Scientist: What surface of the target does the binder cover?

Colleague: A patch of strands, loops and neighbouring helices on a glyoxalase from Amycolatopsis, where hydrophobic and charged side chains mix. Every structure and binding effect here is computed, not measured.

Scientist: The target sequence is: MTILKTYARLWADDLDGTLPVLRELTGEEPHLRLAFERVELGAIGDFLVIAGPAAERAKYAHASATVLVDDLDEAEATLEASGATITTAKTAGPTGRFLYARHAGGAEAEYVEWTPDLVRRILG

The starting nanobody is: QVQLVESGGGLVQTGDSLRLSCAASGRISGLYGLGWFRQAPGKERELVAAIMGISGSAYYADFAKGRFTISRDNAKNMLYLRMSSLKPEDTAVYYCAAVEIIFNGYDEEDFDYWGQGTQVTVSS

In silico complex, binder last:
């Protein structure tokens, strides 16, 4: 199991209000944008911006990071063996599969396995 | 899977207005990008306008700015293009297009779903 990329999560009213400063800071253009439920997601550099109405984006505020892995089953096994608690079981999402885990000490993160096509398009 | 069907094309005169409609068979709210493209005889298909994200930010090709308006109605699963001050050079087949995930751009290659097209002919 390999961590392919780690995103720091940011929450915003909308992507258009946040992406300009992140372009300046990172020197990059966004590499992924999509709608999910009632929020928009935008990935740029090492940031994942979760944008939408305050009540909607608050649903995702429990996790500080999104960690992209090449094998979510192996990641889950490692997390459980280390004493982390799986707070959201493996679930299908728009980019592949994901889960949430709370680490010892309380920090929570999303772990995501993208489809092979998406990995190739963005990281290849 | 999404099927797109355009309507509203026809023969009009220079200076007229026309509204194109695009009906979707699937939920339009699950699509991040929606757009109108056009193809004149002997030319490549080109972007006219696009709507991106939940906020509905719109992008227009230079020839369309000030004359065309793109909009959507998620409840009715409809995308619209209102065209005003039509010119003979606007004569083309107009296509509705959609995509679930945007990597970076508004090019033809970034859209996955396409309608059959509707002919707009503007006489002098």
């Amino acid at each position: 199991m390999t961590i392919l990329k780690t995103y720091a999560r940011l929450w915003a009213d909308d992507l258009d209000g946040t992406l300009p400063v992140l372009r300046e800071l990172t020197g990059e253009e966004p590499h992924l944008r999509l709608a999910f439920e009632r929020v928009e997601l935008g990935a740029i550099g090492d940031f994942l911006v979760i944008a939408g109405p305050a009540a909607e984006r608050a649903k995702y505020a429990h996790a500080s990071a999104t960690v992209l892995v090449d094998d979510l089953d192996e990641a889950e096994a490692t997390l459980e063996a280390s004493g982390a608690t799986i707070t959201t079981a493996k679930t299908a999402g728009p980019t592949g599969r994901f889960l949430y885990a709370r680490h010892a000490g309380g920090a929570e993160a999303e772990y995501v396995e993208w489809t092979p096509d998406l990995v190739r398009r963005i990281l290849g | 899977q999404v099927q797109l069907v355009e309507s509203g094309g026809g023969l009009v005169q220079t200076g007229d207005s026309l509204r194109l409609s695009c009906a979707a068979s699937g939920r339009i709210s699950g699509l991040y990008g929606l757009g109108w493209f056009r193809q004149a005889p002997g030319k490549e298909r080109e972007l006219v306008a696009a709507i991106m994200g939940i906020s509905g930010s719109a992008y227009y090709a230079d020839f369309a700015k000030g004359r065309f308006t793109i909009s959507r109605d998620n409840a009715k699963n409809m995308l619209y293009l209102r065209m005003s001050s039509l010119k003979p050079e606007d004569t083309a087949v107009y296509y509705c297009a959609a995509v679930e995930i945007i990597f970076n751009g508004y090019d033809e290659e970034d859209f996955d779903y396409w309608g059959q097209g509707t002919q707009v002919t503007v006489s002098s």

Numbering runs sequentially along each chain, without an antibody scheme. What do Y32R in the binder's CDR1 and I101N in CDR3 do together?

Colleague: The variant scores below the start, which remains the baseline. Neither has a reliable pose, so contacts cannot explain why. Both substitutions trade hydrophobic surface for polar groups, but their effects can't be separated.

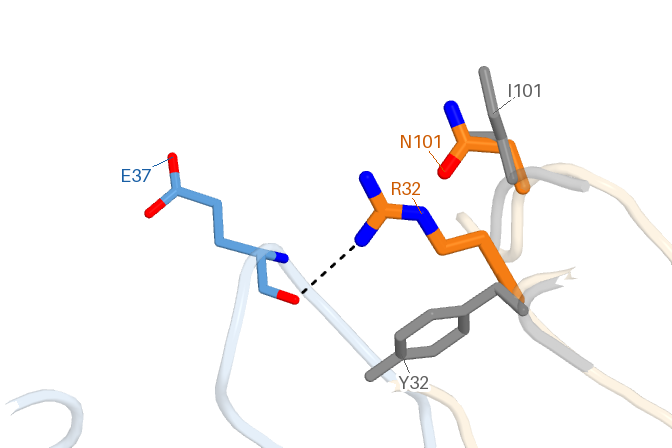
Y32R and I101N near target Glu37, with the old binder laid onto the new pose, old side chains gray, new ones orange and target residues blue. Each close-up shows one of several predicted models, with close polar atoms joined by dashes; the text goes by what most predictions agree on, which may be fewer bonds.

Scientist: And N104G, in CDR3?

Colleague: Predicted binding is essentially unchanged, so Asn104 stays. Glycine removes the amide and frees the backbone, but the binder's placement is still uncertain.

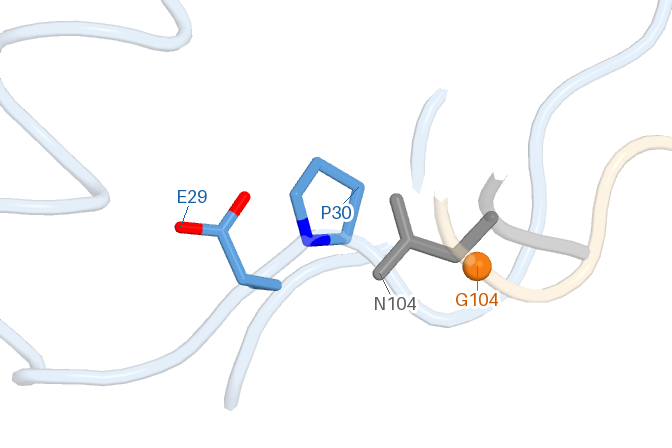
N104G with target Glu29 and Pro30.

Scientist: What about Y32K with N104M?

Colleague: That pair is predicted to impair binding and is dropped. Again a positive charge replaces the ring at 32 in a poorer variant, but with a second substitution and no dependable pose, that is only a hint.

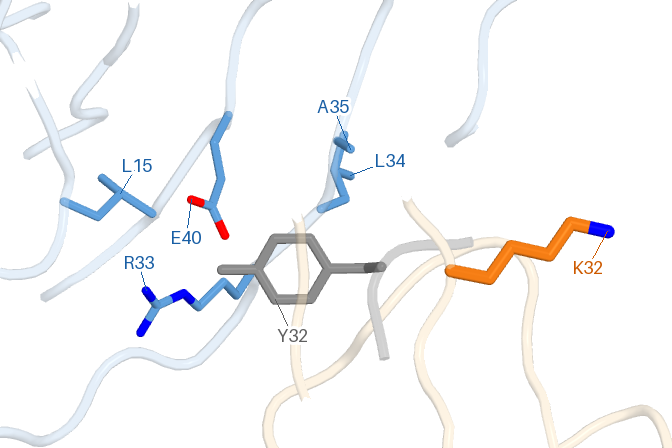
Y32K with target Leu15, Arg33, Leu34, Ala35 and Glu40.

Scientist: How does S55V fare in CDR2?

Colleague: It scores about level with the baseline, so serine is kept. Swapping a hydroxyl for a branched hydrophobic group leaves the pose unresolved.

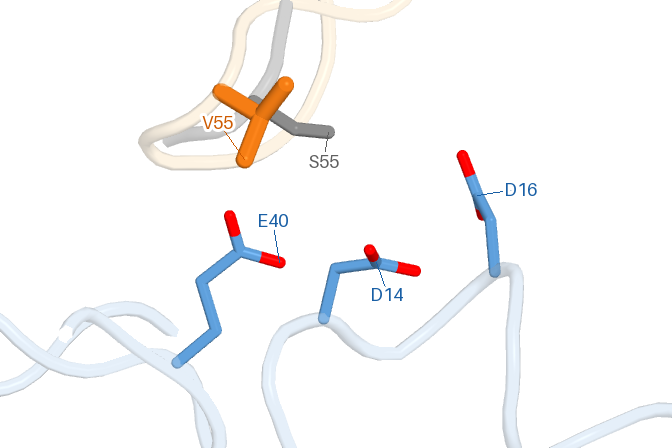
S55V with target Asp14, Asp16 and Glu40.

Scientist: And M52T, in the same loop?

Colleague: Predicted binding is improved, and this becomes the baseline. The binder now adopts a credible pose, although Thr52 makes no consistent contact with the target. A shorter side chain may help CDR2 settle, but the contacts don't establish that.

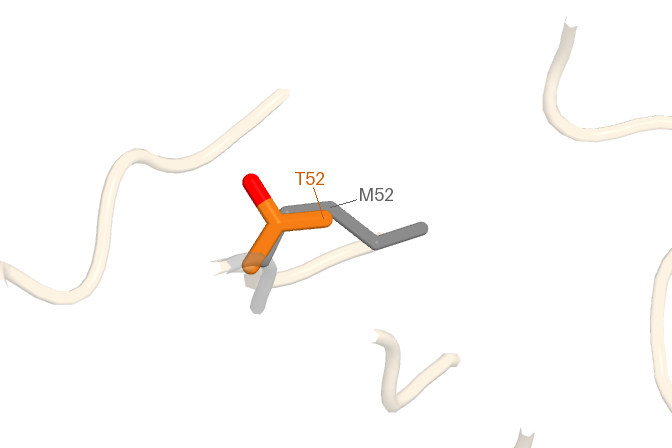
M52T, with no target residue near enough to draw.

Scientist: What does F103Y do in CDR3?

Colleague: Predicted affinity falls, so Phe103 stays. Either ring lies against the target's Leu32, Leu118, Arg121 and Ile122. A hydroxyl could be awkward in this largely hydrophobic patch, but the unchanged contacts offer no clear cause.

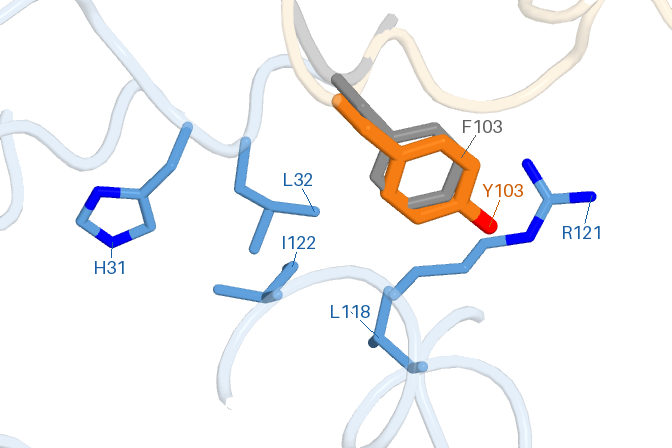
F103Y with target His31, Leu32, Leu118, Arg121 and Ile122.

Scientist: What about Y32F?

Colleague: It is predicted to strengthen binding and is carried forward. Tyr32 rests against the target's Arg33, Leu34, Ala35 and Glu40, hydrogen-bonding to Glu40. Phe32 gives up that bond and Ala35 but reaches Leu15. Meanwhile, the binder's Thr52 and Ser55 gain hydrogen bonds to Glu40, and its Gly105 backbone gains one to Arg33. Losing the hydroxyl plausibly lets the ring sit between the leucines while CDR2 satisfies the carboxylate.

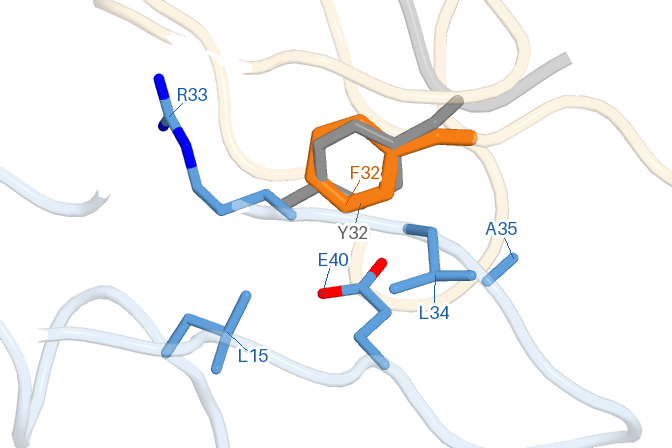
Y32F with target Leu15, Arg33, Leu34, Ala35 and Glu40.

Scientist: And the charge reversal E100K, in CDR3?

Colleague: Predicted affinity rises, and Lys100 joins the baseline. Like the glutamate, it only grazes the target's Arg33, Leu34 and Ala35. Elsewhere, binder Ser55 gains a hydrogen bond to target Asp16, and binder Asp107 a salt bridge to Arg121. Binder Thr52 loses its bond to Glu40, and Ile54 its contact with Arg38 and Val39. The benefit seems indirect, perhaps from shifted loops or a charge that better suits the site's acidic residues.

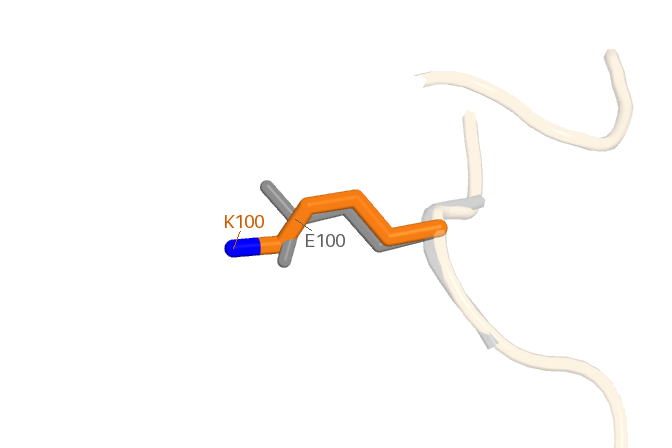
E100K, with no target residue near enough to draw.

Scientist: How does L31Y do in CDR1?

Colleague: Predicted binding is reduced, so leucine stays. Leu31 brushes the target's Ala35, whereas tyrosine finds no lasting partner. Losing so light a contact explains little.

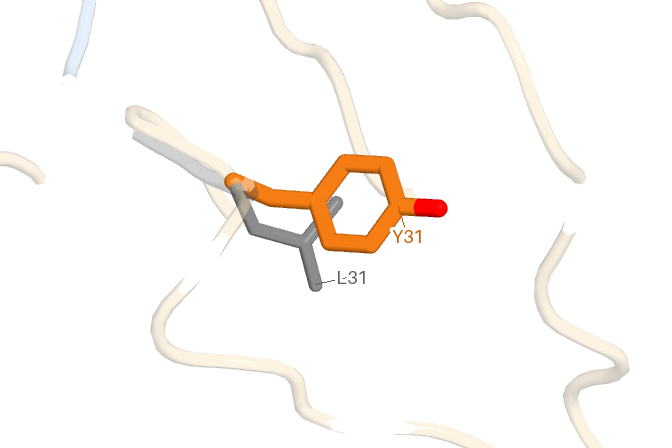
L31Y, with no target residue near enough to draw.

Scientist: What about N104V with D110Y, both in CDR3?

Colleague: The variant scores far below the baseline and is discarded. Binder Asn104 only skims the target's Glu29 and Pro30, but Asp110 forms a salt bridge with Arg121. After the substitutions there is no reliable pose at all. Removing that charge pair is a plausible cause, though neither substitution appears alone.

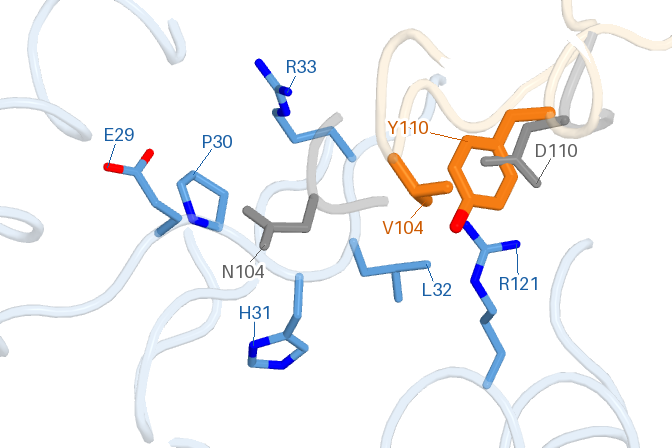
N104V and D110Y laid onto the earlier design's pose, with target Glu29, Pro30, His31, Leu32, Arg33 and Arg121.

Scientist: And I54L, in CDR2?

Colleague: It is predicted to improve binding and enters the baseline. Both residues lean on the target's Glu40 and hydrogen-bond to it through their backbone. Leucine branches farther from the main chain and may fit more comfortably, but the contacts show no difference.

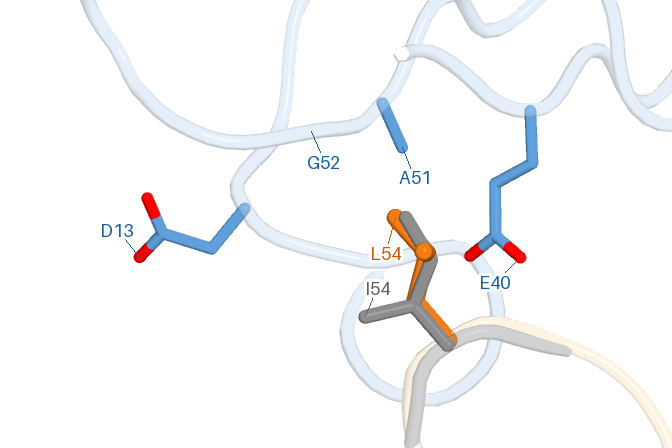
I54L with target Asp13, Glu40, Ala51 and Gly52.

Scientist: What happens with Y106Q, in CDR3?

Colleague: Predicted affinity falls sharply, so Tyr106 is retained. The tyrosine makes only glancing contact with the target's Arg33, yet with glutamine the pose becomes uncertain. That contact seems too slight to account for the loss, so the ring may help shape CDR3.

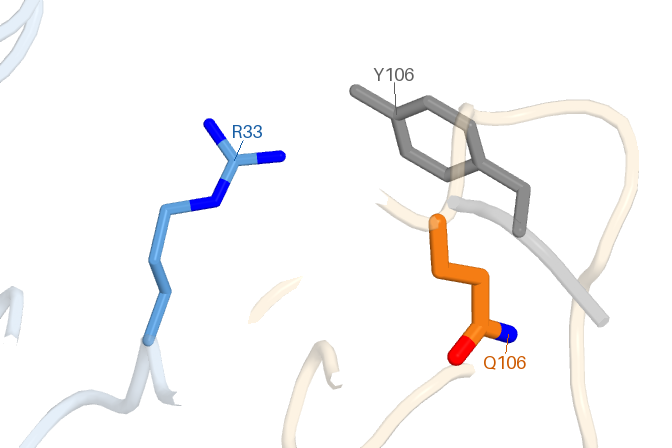
Y106Q with target Arg33.

Scientist: What about F32Y, restoring the starting residue?

Colleague: It is predicted to weaken binding greatly, and Phe32 stays. Phenylalanine nestles among the target's Leu15, Arg33, Leu34 and Glu40, while tyrosine now holds no stable contact. The binder's Leu31 and Leu54 pick up Ala35, but its Phe103 loses target Leu32. The hydroxyl appears to disturb how the binder sits, consistent with the earlier preference for phenylalanine.

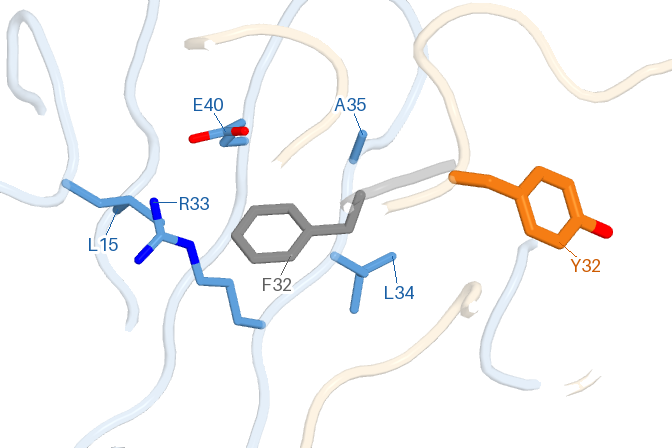
F32Y with target Leu15, Arg33, Leu34, Ala35 and Glu40.

Scientist: And G53R in CDR2 with I102L in CDR3?

Colleague: Together they score above the baseline, and both are kept. Gly53 lies just within reach of the target's Glu40, while Arg53 lightly meets Ala35 and Glu37. Leu102 preserves isoleucine's backbone-to-backbone hydrogen bond with Arg33 and adds packing against that residue. The binder's Gly105 backbone bond to Arg33, absent just before, returns, and its Asp107 loses the bridge to Arg121. A closer fit at Arg33 or a positive charge near Glu37 could help, but neither substitution can take the credit alone.

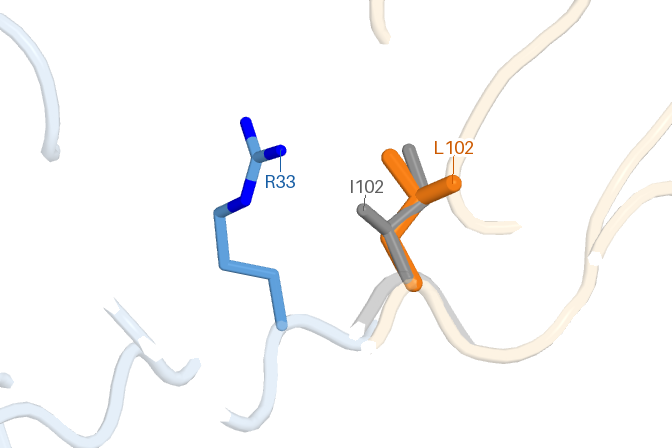
I102L with target Arg33.

Scientist: What does F103V do?

Colleague: Predicted binding is about unchanged, and the baseline keeps phenylalanine. Valine still meets the target's Arg121 and Ile122 but no longer reaches Leu32 or Leu118. Binder Ile101 takes up Leu118, while Gly105 loses its bond to Arg33. A hydrophobic neighbour may be compensating for the smaller side chain.

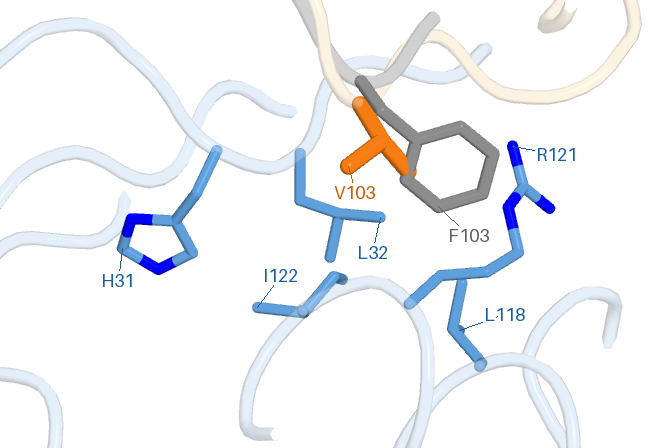
F103V with target His31, Leu32, Leu118, Arg121 and Ile122.

Scientist: And L102F?

Colleague: It scores roughly the same, so Leu102 stays. Phenylalanine keeps both the packing and the backbone hydrogen bond with the target's Arg33. A main-chain bond needs no particular side chain, and the extra bulk apparently adds nothing.

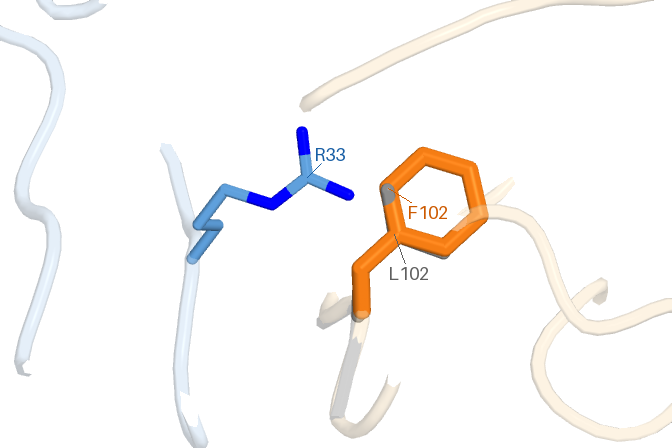
L102F with target Arg33.

Scientist: How does F103Y fare on this baseline?

Colleague: Predicted affinity holds about steady, and Phe103 remains. Both rings again cover the target's Leu32, Leu118, Arg121 and Ile122. The earlier penalty for the hydroxyl therefore seems to depend on the rest of the binder.

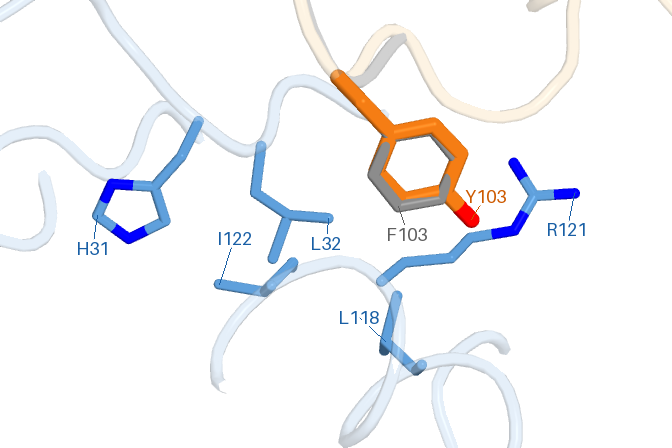
F103Y with target His31, Leu32, Leu118, Arg121 and Ile122.

Scientist: What about L102I with Y106D?

Colleague: Predicted binding is reduced, and neither is kept. Ile102 retains leucine's contacts with the target's Arg33, but Asp106 loses tyrosine's light touch there and forms no salt bridge in its place. Binder Phe103 also loses target Leu32, and Gly105 its bond to Arg33. Given Y106Q, the missing ring is the likelier cause, though this pair doesn't isolate it.

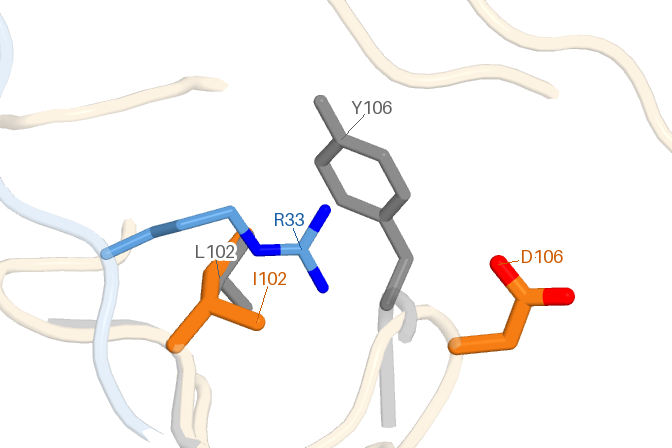
L102I and Y106D with target Arg33.

Scientist: Which design is best overall?

Colleague: The one carrying Y32F, M52T, G53R, I54L, E100K and I102L. It scores far above the start and has a well-defined predicted interface.

Its sequence is: QVQLVESGGGLVQTGDSLRLSCAASGRISGLFGLGWFRQAPGKERELVAAITRLSGSAYYADFAKGRFTISRDNAKNMLYLRMSSLKPEDTAVYYCAAVKILFNGYDEEDFDYWGQGTQVTVSS

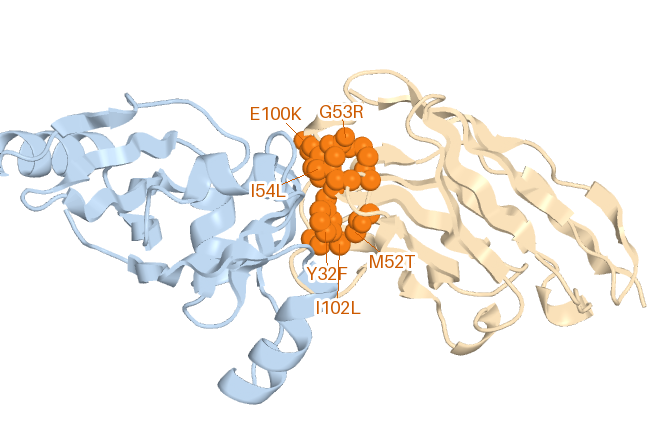
The whole final complex, with the target pale blue, the binder pale orange and side chains that differ from the start as orange spheres.

Scientist: So what does this target want from a binder?

Colleague: The predictions favor hydrophobic packing bordered by polar contacts. Binder position 32 wants phenylalanine, set against the target's Leu15, Arg33, Leu34 and Glu40. In CDR3, Ile101 covers target Leu32 and Leu34, and Phe103 spans Leu32, Leu118, Arg121 and Ile122, though valine or tyrosine can be tolerated at 103. Leucine or phenylalanine suits 102, whose backbone, like that of Gly105, hydrogen-bonds to Arg33.

In the final model's CDR2, the small hydroxyl residues Thr52 and Ser55 bond to target Glu40, and Ser57 to Asp16, while Leu54 lies against Arg38, Val39 and Glu40. Binder Asp110 supplies a negative partner for Arg121, and lysine is preferred to glutamate at 100.

The predictions argue against tyrosine at 31 or 32 and against replacing Tyr106 with glutamine. More tentatively, since the evidence comes from paired substitutions, they disfavor a positive charge at 32, asparagine at 101, aspartate at 106 and losing the acid at 110.